Client: How does a binder grip a site where greasy side chains sit among many charged ones? The target is a Mut7-C RNAse domain-containing protein from a Thermoproteota archaeon.

Target: MDFIVDSMSGKLAKWLRILGHSVKYISPEIDDSSILKLAEGSVLITRDHELLKRARKMDLEAYEVPQDLVGAMAWVSNLGVKLKIDPRGTRCPFCDEPLSIVRNREIGIELPKEVIRGHRKFLLCEKCGKVFWFGSHYWKMLRTLARVKEKREEMRINRGL

Starting minibinder: SVSLYDDGDLEGLARFIKGLPRKERIMFADVFTEEELQEIERRFRARGIPMRVEPVIVNGRRRFVFRFEDDPNDQ

Here is the predicted structure of the unmutated complex.
Amino acid sequence: MDFIVDSMSGKLAKWLRILGHSVKYISPEIDDSSILKLAEGSVLITRDHELLKRARKMDLEAYEVPQDLVGAMAWVSNLGVKLKIDPRGTRCPFCDEPLSIVRNREIGIELPKEVIRGHRKFLLCEKCGKVFWFGSHYWKMLRTLARVKEKREEMRINRGL
Amino acid sequence: SVSLYDDGDLEGLARFIKGLPRKERIMFADVFTEEELQEIERRFRARGIPMRVEPVIVNGRRRFVFRFEDDPNDQ
Repeated sequence: MDFIVDSMSGKLAKWLRILGHSVKYISPEIDDSSILKLAEGSVLITRDHELLKRARKMDLEAYEVPQDLVGAMAWVSNLGVKLKIDPRGTRCPFCDEPLSIVRNREIGIELPKEVIRGHRKFLLCEKCGKVFWFGSHYWKMLRTLARVKEKREEMRINRGL
Repeated sequence: SVSLYDDGDLEGLARFIKGLPRKERIMFADVFTEEELQEIERRFRARGIPMRVEPVIVNGRRRFVFRFEDDPNDQ
């Protein structure tokens, strides 16, 4: 499932990429007709009510989501976005390129010794060269996913009756 | 692979979980499958960290909680 997002916070887009989904940003220079063509086969997320109205007339998947990150992620999880980070299926939060699983000796850039000493496997974006690993930032991301799962359950209880 | 992916800092993970509010230790467990929780428990025990994963019922729903025997806040 691929997404097209407008001028909303980059946090949702980065999270969707980490969760394995391609996300394209809408440029302000692109007209609505061109956006709607790009949205064929993708999920459009926007707060532009005119664009939403037109997309729905074309039977495109187009939605307005909550503004807060946790609410937005909980909302899109009901479209089939899995709330699990799979290292084999992540995308670069900055470049949208699939990340490669690599070992320390394959990175080719200098990292702090404590990172090298504490971790054996890394995620590399071969396009921009950024490197990621599963330390305390990853645990904070898991905590965020836990909050999203709790929020999703609240939404289901409040709506499912 | 395990959901942790990199198991080199289990002491750091234990400190992180112990720093969570008590309700969030249940919530945090929700991101893992029961199979993954069993593996995490095994790895902590192998490192001498006295952690267990305990089943609990919350609002009629079976969930899990991380409990540490050396944490007074878990008593």

Consultant: It must bury nonpolar surface without stranding charges away from water. Every structure and outcome here is computed, not measured. Residues numbered up to 75 are the binder's in this discussion, and higher numbers are the target's.

Client: The binder's loop residue Tyr5 rests against target Pro87, Ile101, Lys121 and Phe134. Is Y5L expected to keep, gain or lose binding?

Consultant: It is likely to gain, and becomes the parent sequence. Leu5 meets target Tyr138 instead, suggesting that a smaller nonpolar side chain lets the loop settle differently.

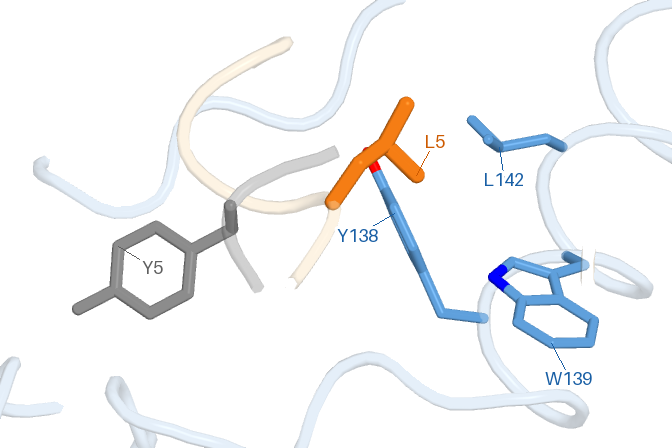
Y5L with the old binder laid onto the new pose: old side chain gray, new one orange, and target Tyr138, Trp139 and Leu142 blue. Here and below, any dashes link polar atoms that lie close in one sampled model; the description keeps to bonds found in a majority of the models.

Client: Phe44, in the binder's third helix, has no steady target contact. Will the target be bound less tightly after F44M?

Consultant: No, more tightly by prediction, so the swap is kept. Met44 also lacks steady contact, but Leu5 gains target Trp139 and Asp9 hydrogen-bonds to His119, while Glu24 loses Arg147. The benefit is presumably indirect.

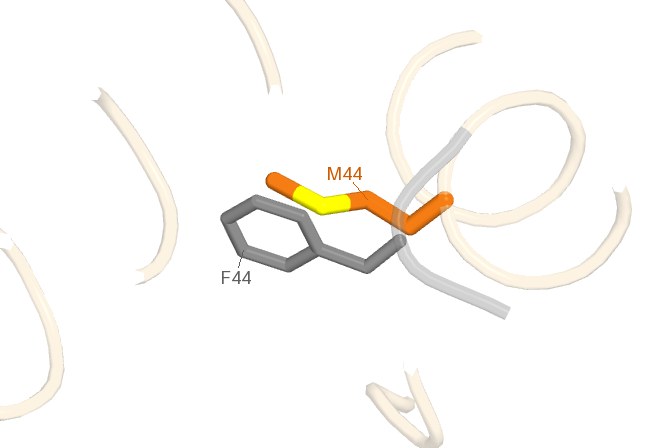
F44M, with no target residue close enough to draw.

Client: Glu36, in the same helix, forms a salt bridge with target Lys84. Would E36M outcompete the parent sequence?

Consultant: Plausibly not; they look evenly matched, and the parent stays. The bridge goes, but Glu24 regains target Arg147, which may compensate.

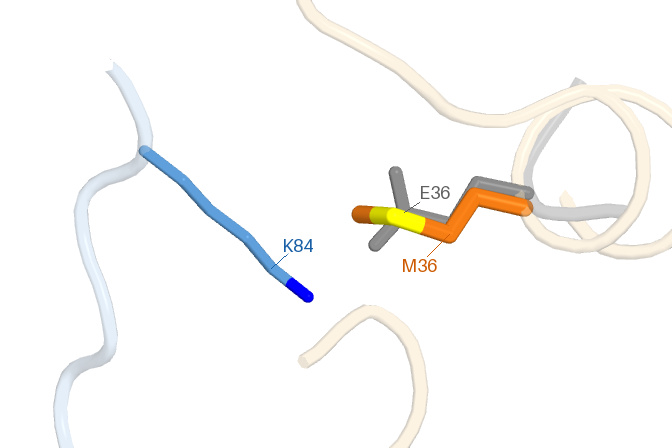
E36M beside target Lys84.

Client: Leu13, in the first helix, lies against target Trp139. How does L13R fare?

Consultant: Far worse in the predictions. Arg13 still touches Trp139, but Asp6 and Asp9 lose their hydrogen bonds to the target. A long, charged side chain probably fits this spot poorly.

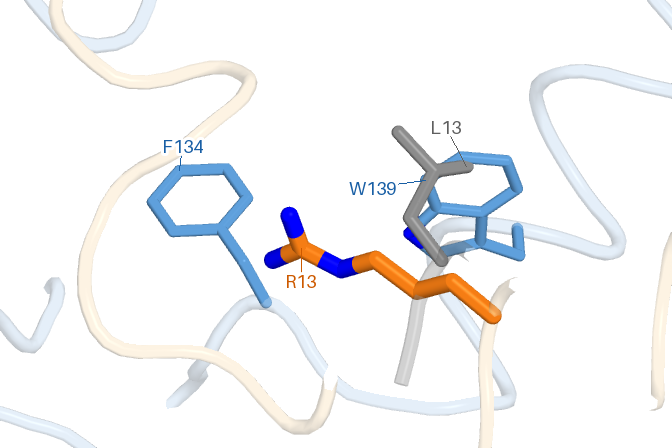
L13R with target Phe134 and Trp139.

Client: Arg63, on the second strand, pairs with target Glu150. Describe how the R63I candidate binds.

Consultant: Much more weakly than the parent, as modelled. Ile63 makes no lasting contact, and losing the salt bridge is the likely cost.

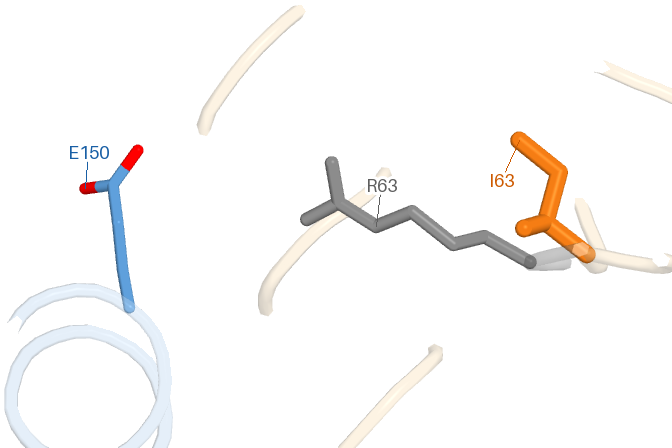
R63I beside target Glu150.

Client: Phe28, in the second helix, presses on target Leu142 and Arg143. Should F28L keep, gain or lose binding?

Consultant: It is predicted to lose some. Leu28 holds Leu142 but not Arg143, so the ring's broader reach seems useful.

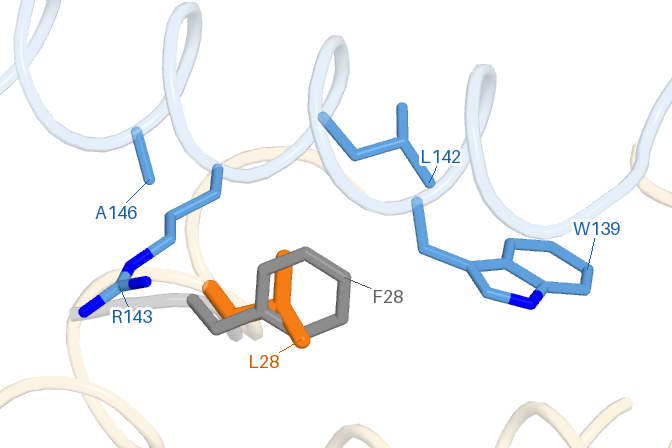
F28L with target Trp139, Leu142, Arg143 and Ala146.

Client: Glu24, also in that helix, forms a salt bridge with target Arg143. Does E24D loosen binding?

Consultant: Yes, the predicted loss is large. Asp24 keeps the bridge, while Leu5 leaves target Phe134. The shorter side chain may pull the binder out of position, though the contacts hardly explain so large a drop.

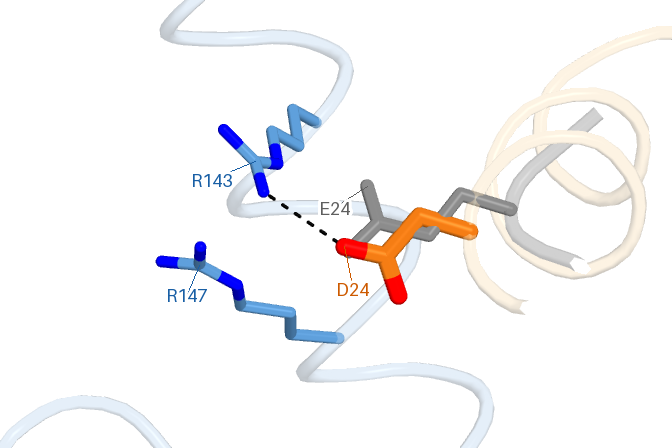
E24D with target Arg143 and Arg147.

Client: Further along, Val31 nestles against target Leu142, Leu145 and Ala146. Would V31D outcompete the parent?

Consultant: No, it is expected to lose badly. Asp31 keeps Leu142, pairs with Lys149 and makes a backbone hydrogen bond to Lys84, while binder Met27 shifts along the target helix. The new bonds apparently cannot repay putting a charge on a nonpolar patch.

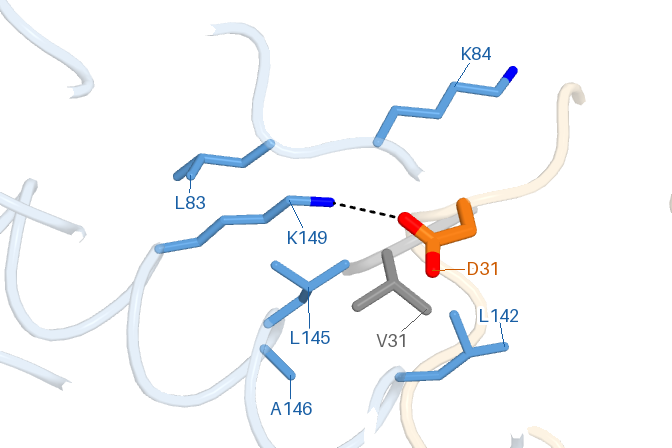
V31D with target Lys84, Leu142, Leu145, Ala146 and Lys149.

Client: Asp9, in the first helix, hydrogen-bonds to target His119 and touches Phe134. How does D9E fare?

Consultant: It is predicted to fare better, and joins the parent sequence. Glu9 keeps both contacts and also lies against His119, although Asp6 loses its bond to the Arg120 backbone. The extra methylene probably gives a snugger fit.

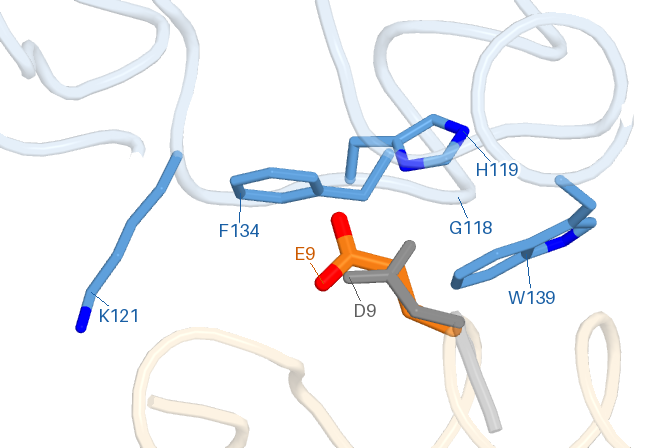
D9E with target His119, Phe134 and Trp139.

Client: Back to Glu36 and its bridge to target Lys84: describe how E36Q binds.

Consultant: More weakly than the parent, as computed. The bridge disappears, and Phe32 leaves target Leu142. Since methionine is tolerated here in the earlier parent, lost charge alone does not explain this.

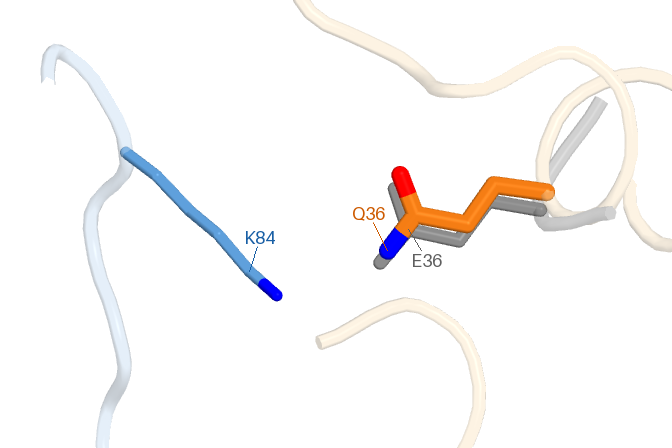
E36Q beside target Lys84.

Client: Leu13 still sits on target Trp139. Is L13W expected to keep, gain or lose binding?

Consultant: It is expected to lose a great deal. Trp13 touches Trp139, but Leu5 comes off both Phe134 and Trp139. The bulky ring may displace the binder's loop.

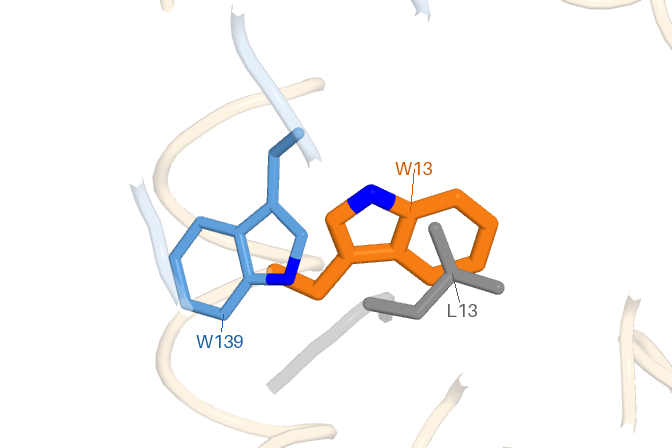
L13W beside target Trp139.

Client: Loop residue Asp6 only grazes target Gly118, His119 and Arg120. Will binding be less tight after D6E?

Consultant: Yes, far less tight in the model. Glu6 gains a salt bridge with Arg120 and hydrogen bonds to the backbone of Arg120 and Lys121, yet Leu5 and Glu9 both lose Phe134. The polar gains seem to cost more valuable packing.

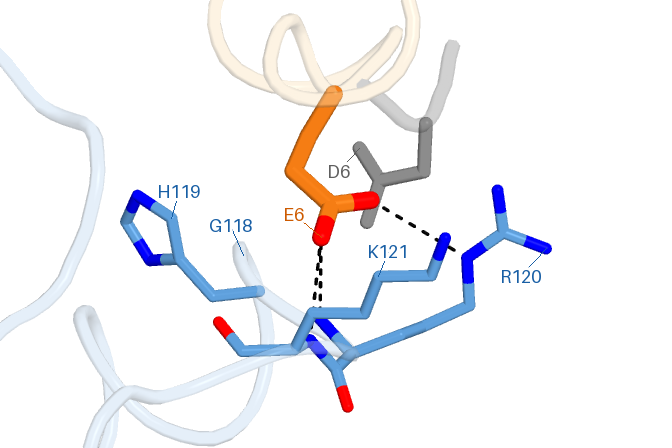
D6E with target Gly118, His119, Arg120 and Lys121.

Client: Asp30, in the second helix, sits near target Glu150, another negative charge. Would D30N outcompete the parent?

Consultant: Plausibly not; they are predicted to tie, so Asp30 stays. Asn30 removes the like-charge pairing and makes a backbone hydrogen bond to Lys149, which suggests the repulsion costs little.

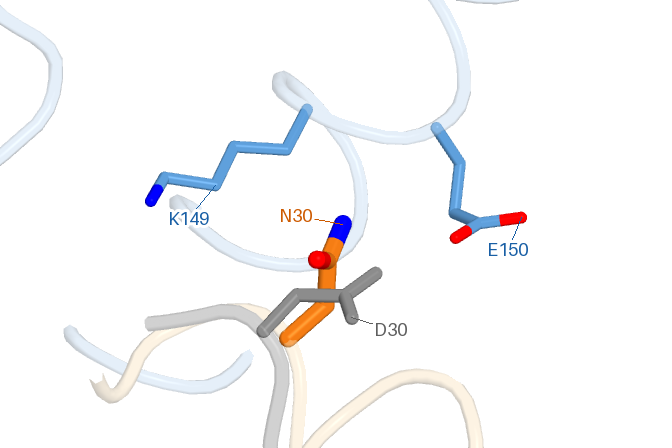
D30N with target Lys149 and Glu150.

Client: Phe16, in the first helix, covers target Trp139, Lys140 and Arg143. How does the F16Y candidate fare?

Consultant: About equally by prediction, and it is not kept. Tyr16 loses Arg143 but retains the others, so the ring probably does much the same job.

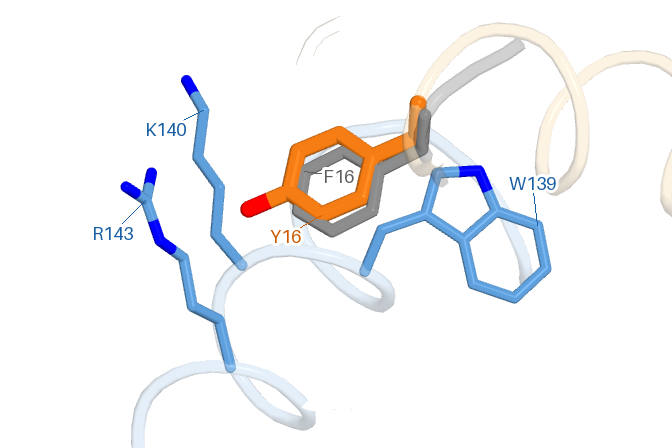
F16Y with target Trp139, Lys140 and Arg143.

Client: Returning to Leu13 against target Trp139, describe how L13F binds.

Consultant: More weakly, as modelled. Phe13 keeps Trp139, but Leu5 and Glu9 slip off Phe134. As with arginine and tryptophan, a larger side chain appears to disturb neighbouring contacts.

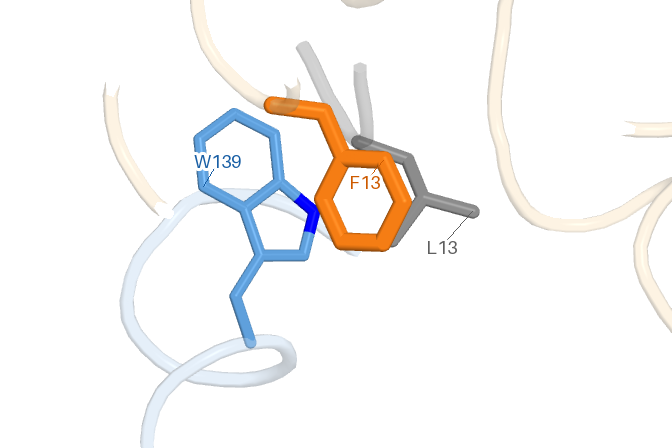
L13F beside target Trp139.

Client: Phe28 spans target Leu142 and Arg143. Should F28P keep, gain or lose binding?

Consultant: A severe loss is predicted, and the candidate cannot be placed reliably on the target. Proline removes the ring and lacks the backbone NH that a helix uses, so it probably distorts the second helix.

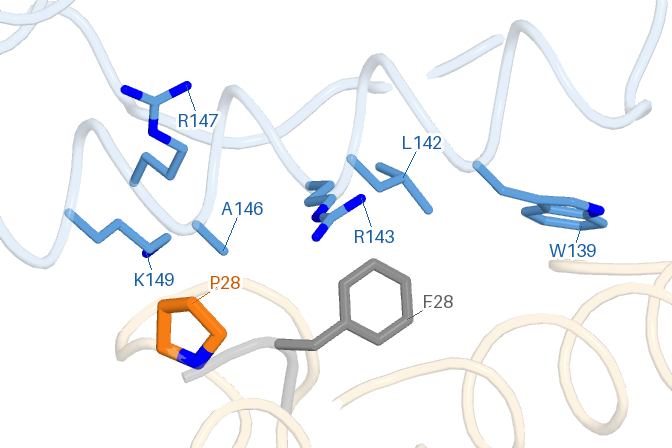
F28P laid onto the earlier design's pose, with target Trp139, Leu142, Arg143 and Ala146.

Client: Loop residue Leu4 now tucks against target Pro87, Arg88, Ile101, Lys121 and Phe134. Is the target held less tightly after L4M?

Consultant: No, about as tightly in the model, and Leu4 stays. Met4 keeps Pro87, Ile101 and Phe134, so those nonpolar partners may be the ones that matter.

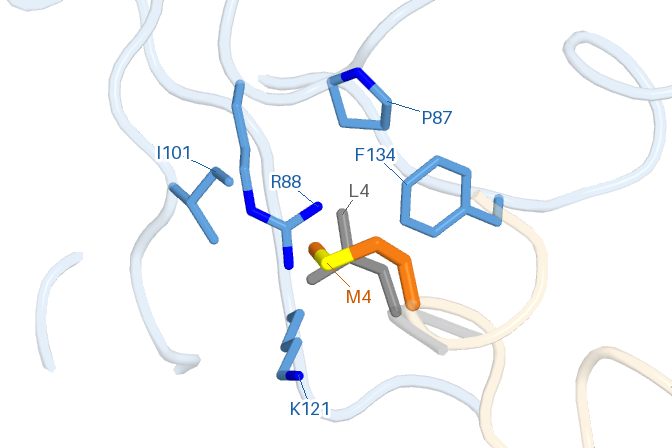
L4M with target Pro87, Arg88, Ile101, Lys121 and Phe134.

Client: Its neighbour Leu5 contacts target Phe134 and Trp139. Would L5K outcompete the parent?

Consultant: No, it is predicted to fall far behind. Lys5 finds no steady partner, and Leu4 loses Pro87, Arg88 and Phe134. The charge likely prefers water and draws the loop away.

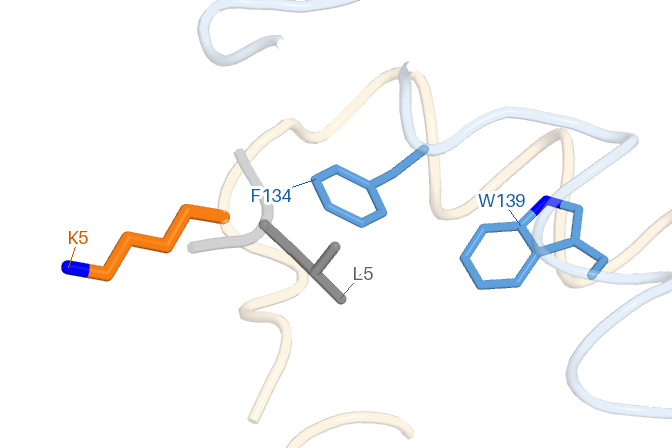
L5K with target Phe134 and Trp139.

Client: Which candidate is best overall?

Consultant: Y5L/F44M/D9E, which is predicted to bind far better than the start, with a confidently modelled interface.

Final sequence: SVSLLDDGELEGLARFIKGLPRKERIMFADVFTEEELQEIERRMRARGIPMRVEPVIVNGRRRFVFRFEDDPNDQ

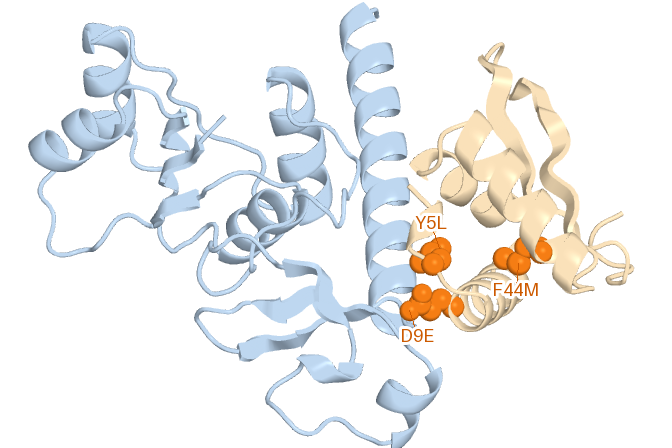
The final complex, target pale blue and binder pale orange, with the Y5L/F44M/D9E side chains as orange spheres.

Client: What does this target want from a binder?

Consultant: The predictions favor a well-fitted nonpolar core. That means leucine or methionine at binder position 4 against target Pro87, Ile101 and Phe134, and leucines at 5 and 13 around Trp139. It also means phenylalanine or tyrosine at 16, with Phe28 and Val31 over target Leu142.

Around that core, they favor Glu9 reaching target His119, Glu24 paired with Arg143, and Arg63 with Glu150. The case for Glu36 opposite Lys84 is mixed, and Met44 seems to help indirectly.

They disfavor charge at binder positions 5, 13 and 31, extra bulk at 13, a shorter acid at 24, a longer one at 6, and leucine or especially proline at 28. New polar bonds look like a poor trade when they displace packing on target Phe134.